User: A phenylalanine on a strand of Exosporium protein C, from Paenibacillus, lies among several side chains of a nanobody. How do the two proteins meet?

The target sequence is MAFTTGYMTNTRDFGTACSNVVVNLVNEDTVNAATVTIQIFFSLVPDTKIPLYVTSVNVPANSIARRTFFIQGVLAYEVQYNVVAAVPSNVVLSNFGLDQFGNVVQEHRVLQSELTTIAVLSPVS

The starting nanobody is EVQLVESGGGLVQPGGSLRLSCAASGFTFELNHLIGWVRRAPGKGEELVARILLLFGATSYADSVKGRFTISADISKNTAYLQMNSLRVEDTAVYYCARLLGLTDDGGVEADYWGQGTLVTVSS

Here is the predicted structure of the unmutated complex.
């Protein structure tokens, strides 16, 4: 089961709003582990998206995992998820942008209910 | 075979300088790569010292080295560098080059390629 944030603008009057994206993965399944693939994209030209980060995280039953990705200077980004689990709806995803001081940038909060379901992850090769 | 090969370590006096190099083979640096330097000292865990996102040359440093260390990269030479100035005894460690995937929730690093490490000793 795959999801996207859509393409999120990261510009500010000076530089970029977020220097990092924090991804929070919560596995509410009390029995089974889940595997979450995280893909972060950006674009140099309007027509092409380019993978910036690709990783997979195993989240044990009844557990949380967190990953932080450096995006300083990235003017816009998309976060995609693929969830492999016995019951994919038991995995709760959220991501937050942090500024260069580690403070949450409120406009760069994406909760599970704001994610768009997609059929498949974008290609990364 | 994918390799990252560090060089430039050695013995240096406090206040001295060294420049570490990290050459990639078996793959080429791309604009979407995050390259970092991680150090491990005896009795201490690993510490992310510096990282560079090649796309825009954005850098980040550990507080312990800010103002003294500079990370850079030359994509055309497939090489990253760590310029270490004003070296202190506590900078003594094995320094590893890595292609980073992110940070874990315990402050560690996630990487898919690691170098073999180069020893830096800061001693009188």
């Amino acid at each position: 089961m795959a999801f996207t944030t859509g393409y999120m603008t990261n510009t500010r009057d000076f530089g970029t709003a977020c220097s990092n994206v924090v991804v929070n993965l919560v596995n509410e399944d009390t029995v089974n582990a889940a595997t979450v693939t995280i893909q972060i994209f950006f674009s140099l030209v309007p027509d092409t998206k380019i993978p910036l980060y690709v990783t997979s995280v195993n989240v044990p039953a009844n557990s949380i995992a967190r990953r932080t990705f450096f995006i300083q200077g990235v003017l816009a980004y998309e976060v995609q998820y693929n969830v492999v689990a016995a019951v994919p709806s038991n995995v709760v995803l959220s991501n937050f942008g942090l500024d260069q001081f580690g403070n949450v940038v409120q406009e760069h909060r994406v909760l599970q209910s704001e994610l768009t379901t997609i059929a498949v992850l974008s290609p990364v090769s | 075979e994918v390799q990252l090969v560090e060089s430039g370590g050695g013995l240096v006096q406090p206040g001295g300088s060294l420049r570490l190099s990290c050459a990639a083979s078996g793959f080429t640096f791309e604009l979407n790569h995050l390259i970092g330097w991680v150090r491990r000292a005896p009795g201490k865990g690993e510490e992310l010292v510096a990282r560079i996102l090649l796309l825009f040359g954005a850098t980040s440093y550990a507080d312990s080295v800010k103002g003294r260390f500079t990370i850079s990269a030359d994509i055309s030479k497939n090489t990253a560098y760590l310029q270490m100035n004003s070296l202190r005894v506590e900078d003594t460690a094995v320094y590893y080059c890595a292609r980073l995937l992110g940070l874990t929730d315990d402050g560690g690093v996630e990487a898919d390629y690691w170098g073999q490490g180069t020893l830096v000793t800061v001693s009188s």

Advisor: Every structure and binding outcome here is a computed prediction, with no measurement behind it. Numbering runs sequentially along each chain, without an antibody scheme. That phenylalanine is target Phe70, contacted by binder Leu34 from CDR1 and Arg51, Leu53, Ala58 and Ser60 from CDR2. CDR3 lies along the target strand carrying Arg66, Arg67 and Thr68. Each candidate is compared with the parent sequence, meaning the best design so far.

User: Assume L53M+L101F is introduced. Is binding predicted to drop?

Advisor: Yes, it is predicted to drop sharply. In the parent sequence, Leu53 rests against target Phe70, while Leu101 grazes target Tyr53, Val54 and Phe69. The candidate has no reliable modelled placement, and neither substitution can be blamed alone.

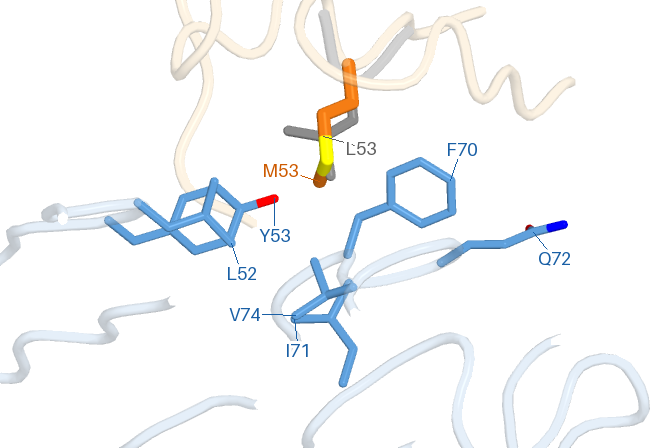
L53M is shown near target Tyr53 and Phe70, with the old side chain gray, the new one orange and target residues blue. Each close-up shows one of several predicted models, with close polar atoms joined by dashes; the text counts only contacts that most of the models share.

User: Does L103A outperform the parent sequence?

Advisor: No, predicted binding is on par. Binder residue 103 makes a backbone-to-backbone hydrogen bond with target Thr68, which alanine preserves.

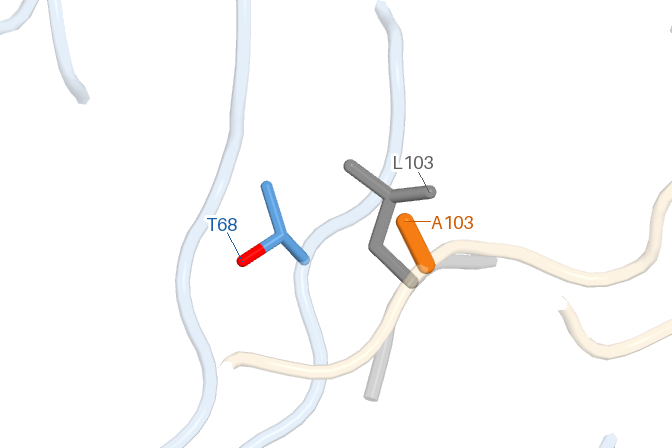
L103A is shown beside target Thr68.

User: Does E110D strengthen or weaken the complex?

Advisor: Neither, in the prediction. The shorter CDR3 acid keeps the hydrogen bond to target Thr55 but loses the salt bridge to target Arg67, suggesting that the bridge adds little.

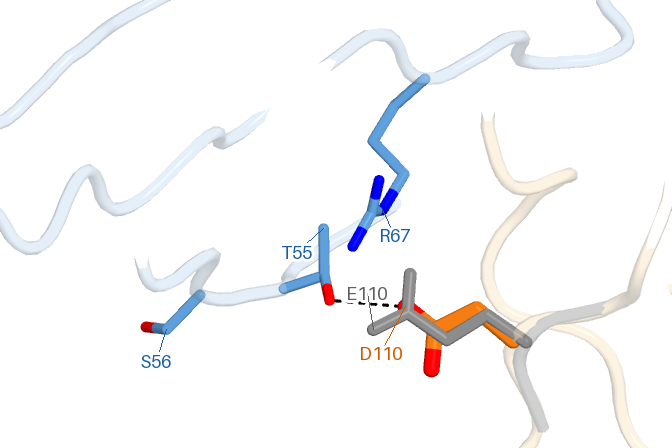
E110D is shown with target Thr55 and Arg67.

User: Is A58L better, worse or a tie?

Advisor: Far worse, as predicted. Binder Ala58 sits against target Phe70 and Gln72. Leucine may be too large there, though there is no dependable structure to confirm it.

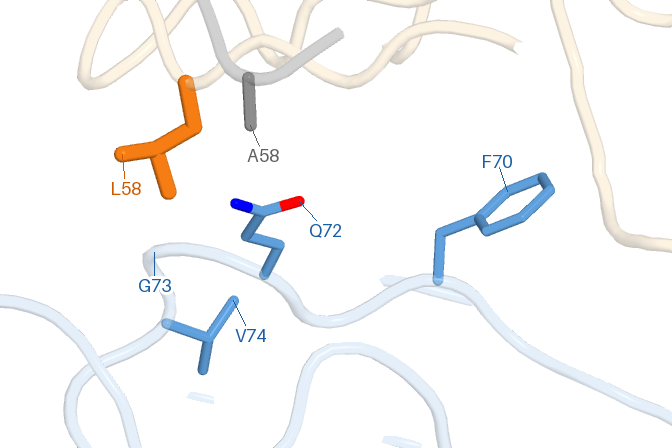
A58L is shown near target Phe70 and Gln72.

User: Tell me whether L100Y affects binding.

Advisor: It seems to: predicted binding weakens greatly. Binder Leu100, in CDR3, only brushes target Tyr53, and the candidate cannot be placed with confidence, so the contacts leave the loss unexplained.

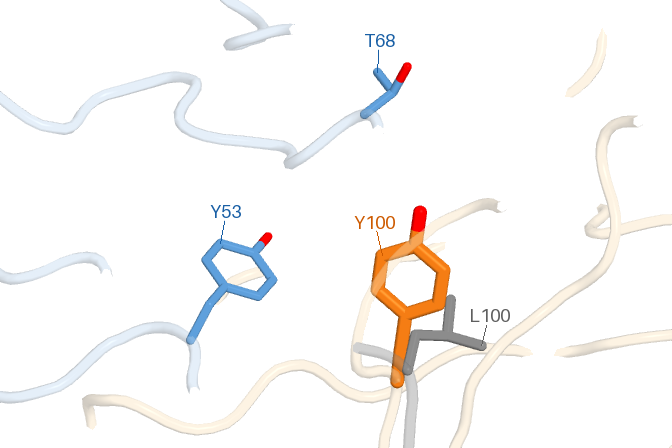
L100Y is shown with target Tyr53 and Thr68.

User: Rate F56N: helps, hurts or neutral?

Advisor: It helps predicted binding greatly, and this candidate becomes the parent sequence. Binder Phe56, in CDR2, lies against target loop residues Gly73 and Val74. Asparagine still touches Gly73 and hydrogen bonds to the target backbone at Gln72 and Gly73, although binder Arg51 loses its bond to target Asn20. The loop may simply suit a slimmer side chain, so the new bonds need not be the cause.

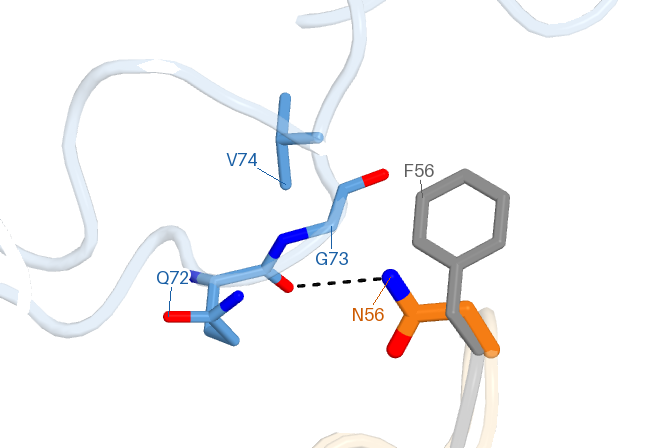
F56N is shown beside target Gln72, Gly73 and Val74.

User: Suppose N32H is introduced. Is binding expected to drop?

Advisor: Yes, a large drop is expected. Binder Asn32, in CDR1, hydrogen bonds to the backbone of target Pro51 and touches target Phe42, Ile50 and Leu52. Histidine merely leans on Pro51 and Leu52, probably because its ring cannot reproduce the amide's bonding geometry.

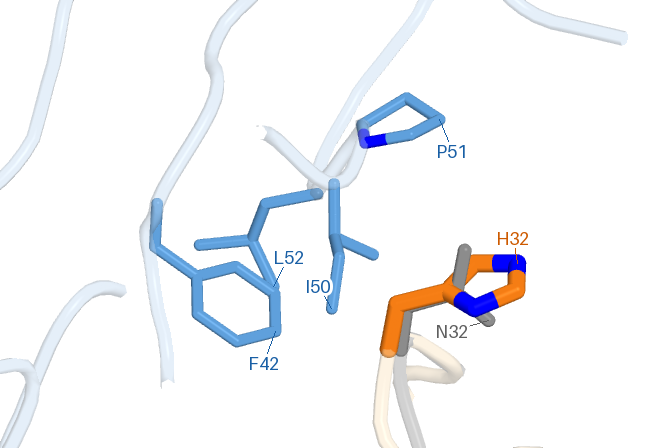
N32H is shown among target Phe42, Ile50, Pro51 and Leu52.

User: Is it fair to say that L101I outperforms the parent sequence?

Advisor: Yes, it is predicted to bind better, and it is carried forward. Binder Leu101 only skims the target, whereas isoleucine settles against target Thr55 and Phe69. Branching closer to the backbone seems to fit these strands more snugly.

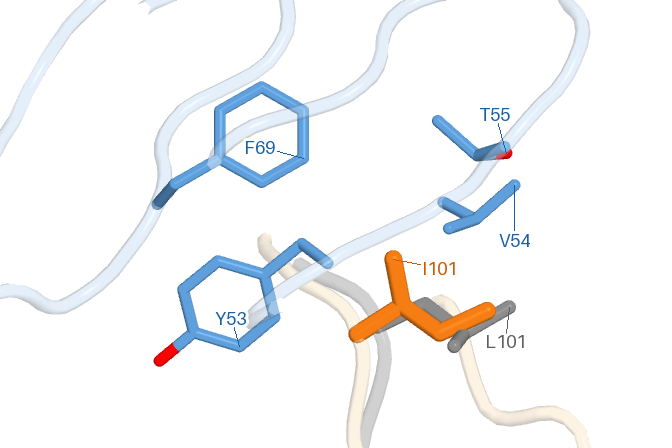
L101I is shown with target Thr55 and Phe69.

User: Does L100I+G102A strengthen or weaken the complex?

Advisor: It strengthens the modelled complex, and both substitutions join the parent sequence. Binder residue 100 stays in marginal contact with target Tyr53. Binder Gly102 hardly reaches target Thr68, but alanine meets target Arg67 and Phe69. Elsewhere, binder Arg51 regains its bond to target Asn20, while contacts with target Phe42 and Leu44 are lost. The added methyl plausibly fills a gap, but neither substitution is tested alone.

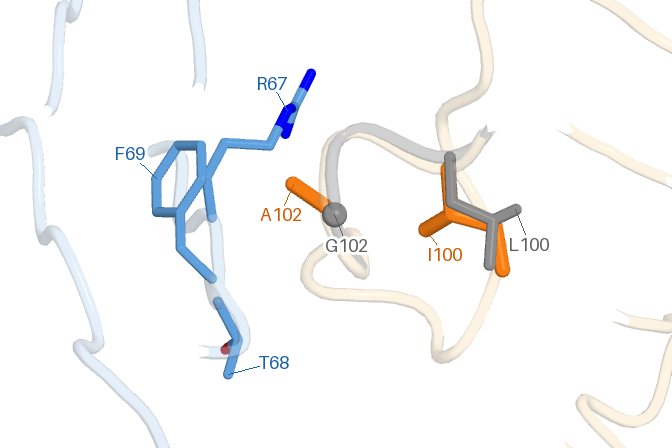
L100I+G102A is shown with target Arg67, Thr68 and Phe69.

User: Tag L53Q as better, worse or a tie.

Advisor: Worse, by prediction. Glutamine trades leucine's contact with target Phe70 for a hydrogen bond to target Tyr53. Binder Ala58 and Ser60 also leave Phe70, though binder Leu48 reaches it. A polar bond apparently cannot repay the disturbed packing around the ring.

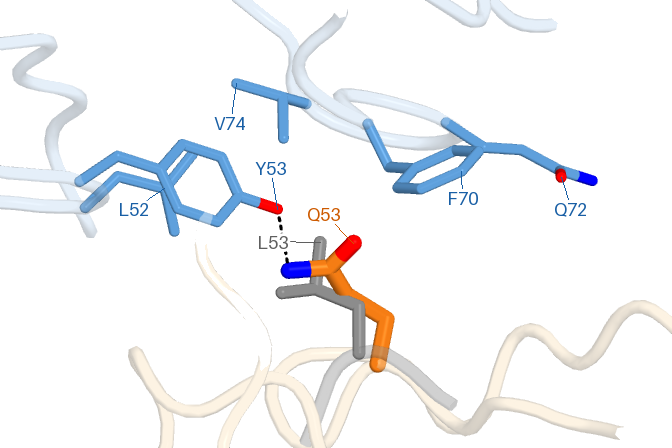
L53Q is shown near target Tyr53 and Phe70.

User: Does L103I affect binding?

Advisor: It doesn't appear to in the prediction. The backbone bond to target Thr68 persists. Among other shifts, binder Asp105 loses a backbone bond to target Arg66 and gains a salt bridge to target Arg67.

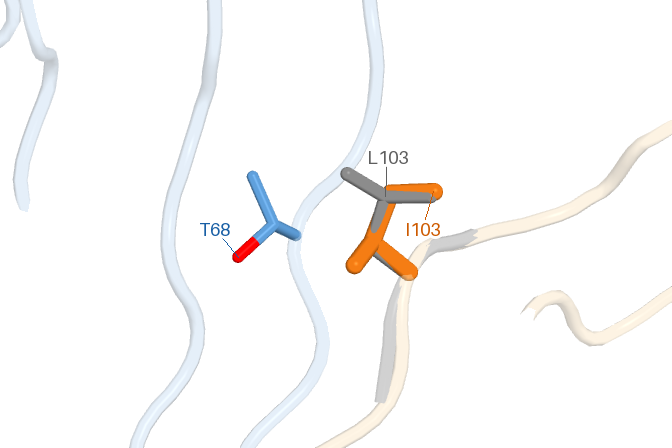
L103I is shown beside target Thr68.

User: Does R51F+I100F help, hurt or make no difference?

Advisor: It hurts predicted binding. Phenylalanine at binder position 51 keeps contact with target Phe70 but cannot make arginine's hydrogen bond to target Asn20. Binder residue 100 loses its light touch on target Tyr53, and binder Asp105 its backbone bond to target Arg66. Either substitution could be responsible.

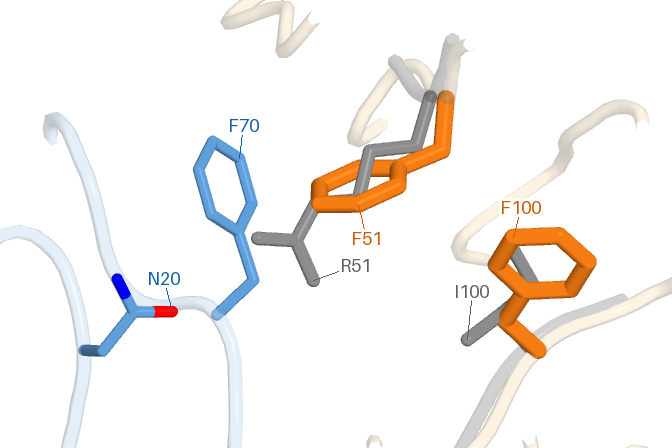
R51F+I100F is shown with target Asn20 and Phe70.

User: Assume L103Q is introduced. Is binding predicted to drop?

Advisor: No, it is predicted to stay level. Glutamine keeps the backbone bond to target Thr68, so side-chain polarity seems unimportant here.

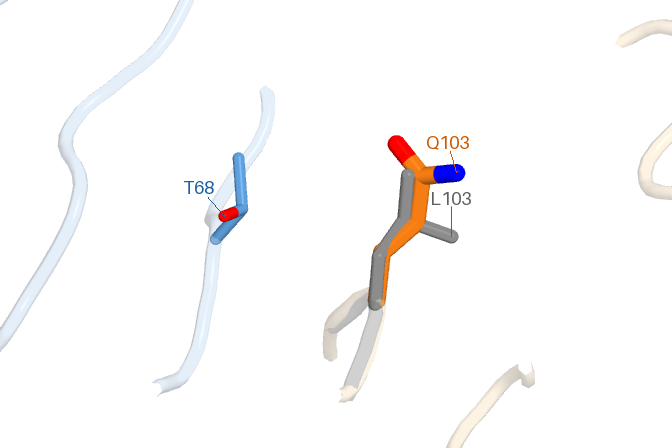
L103Q is shown next to target Thr68.

User: Does E110D, made in the current parent sequence, outperform it?

Advisor: No, predicted binding is again on par. Aspartate holds the hydrogen bond to target Thr55 and gives up the salt bridge to target Arg67, as before.

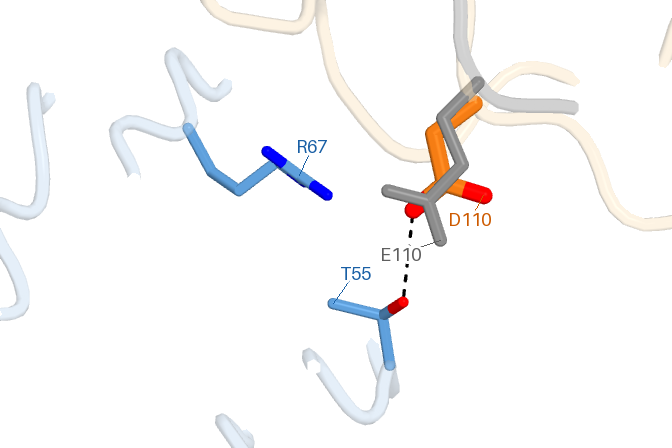
E110D is shown near target Thr55 and Arg67.

User: Does L55M+T104E strengthen or weaken the complex?

Advisor: Neither, as modelled. Methionine takes over leucine's contact with target Phe42. Binder Glu104 touches target Arg67 as threonine does and adds a salt bridge, which may be worth little where water competes for the charges.

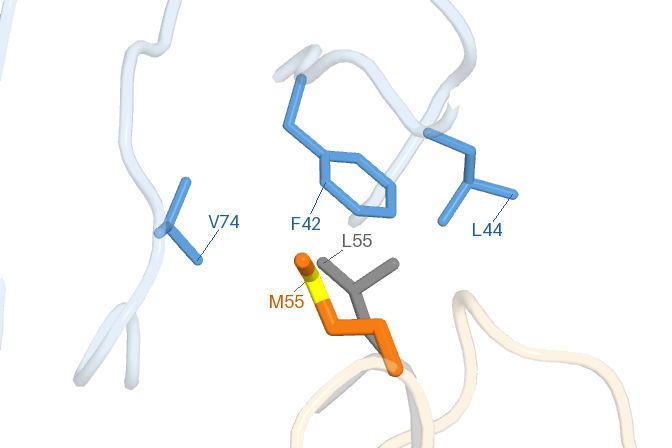
L55M is shown with target Phe42, Leu44 and Val74.

User: How would you tag N56M+L103T: better, worse or tie?

Advisor: A predicted tie. Binder Thr103 retains the backbone bond to target Thr68. Binder Met56 stays against target Gly73 but lacks asparagine's hydrogen bonds, suggesting that the earlier gain owes more to removing phenylalanine than to those bonds.

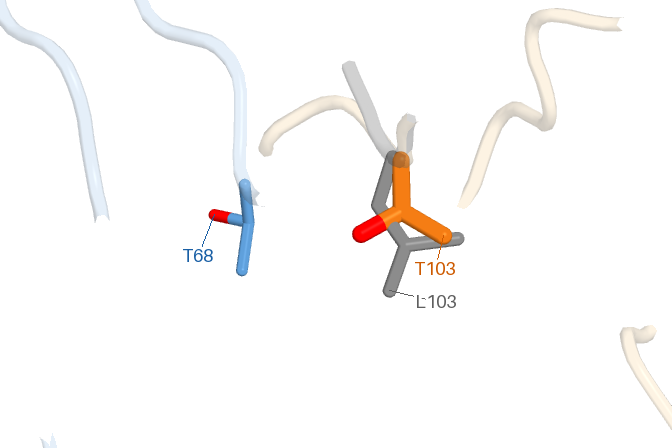
L103T is shown beside target Thr68.

User: Tell me whether L53W affects binding.

Advisor: It seems to: predicted binding falls steeply. Tryptophan keeps the contact with target Phe70, reaches target Leu52 and bonds to the backbone of target Gln72. However, binder Asn32, Leu34 and Arg51 lose their respective interactions with target Leu52, Tyr53 and Asn20. The large ring probably displaces its neighbours.

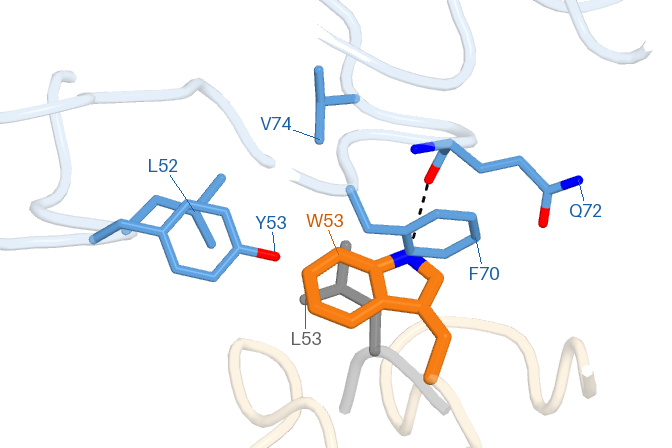
L53W is shown among target Leu52, Tyr53, Phe70 and Gln72.

User: Rate L34T+L55T: helps, hurts or neutral?

Advisor: Neutral, by prediction. Binder Thr34 gives up leucine's contact with target Phe70 but stays against target Tyr53 and hydrogen bonds to it, perhaps compensating. Binder residue 55 still touches target Phe42 as threonine.

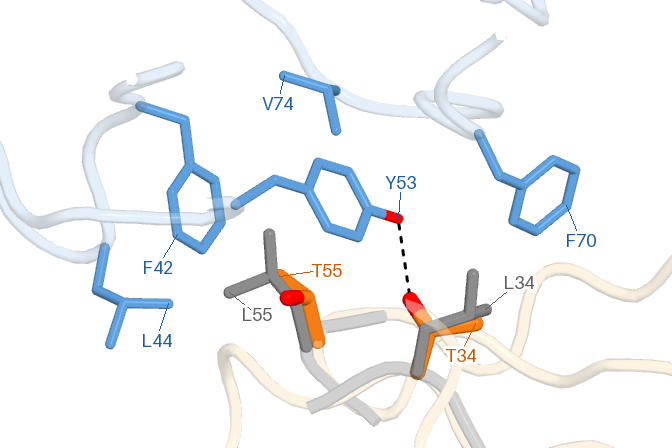
L34T+L55T is shown with target Phe42, Tyr53 and Phe70.

User: Which design ranks highest overall?

Advisor: The one carrying F56N+L100I+L101I+G102A. It is predicted to bind far better than the start, with a confidently modelled interface.

Its sequence is EVQLVESGGGLVQPGGSLRLSCAASGFTFELNHLIGWVRRAPGKGEELVARILLLNGATSYADSVKGRFTISADISKNTAYLQMNSLRVEDTAVYYCARIIALTDDGGVEADYWGQGTLVTVSS

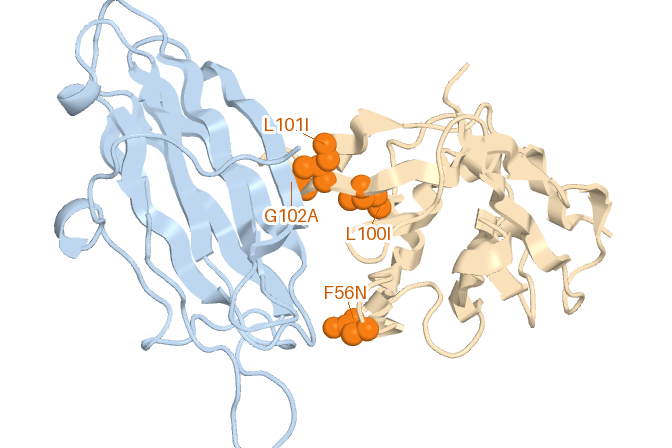
The whole final complex is shown with the target pale blue, the binder pale orange and the side chains that differ from the start as orange spheres.

User: What does this target want from a binder?

Advisor: The predictions favor compact packing around target Phe70, with leucine at binder position 53, a small alanine at 58, and Arg51 alongside, within reach of target Asn20. They favor binder Asn32 for bonding to the backbone of target Pro51, and a nonaromatic residue such as asparagine or methionine at binder position 56, against target Gly73.

In CDR3, they favor Ile101 against target Thr55, and the pair Ile100 and Ala102, with the alanine meeting target Arg67 and Phe69. Binder position 103 bonds through its backbone and accepts varied side chains, position 110 takes either acid, and positions 34, 55 and 104 tolerate the paired substitutions tried.

Salt bridges to target Arg67 bring no evident predicted gain. On the binder, the predictions argue against glutamine or tryptophan at 53, leucine at 58, histidine at 32, phenylalanine at 56 and tyrosine at 100.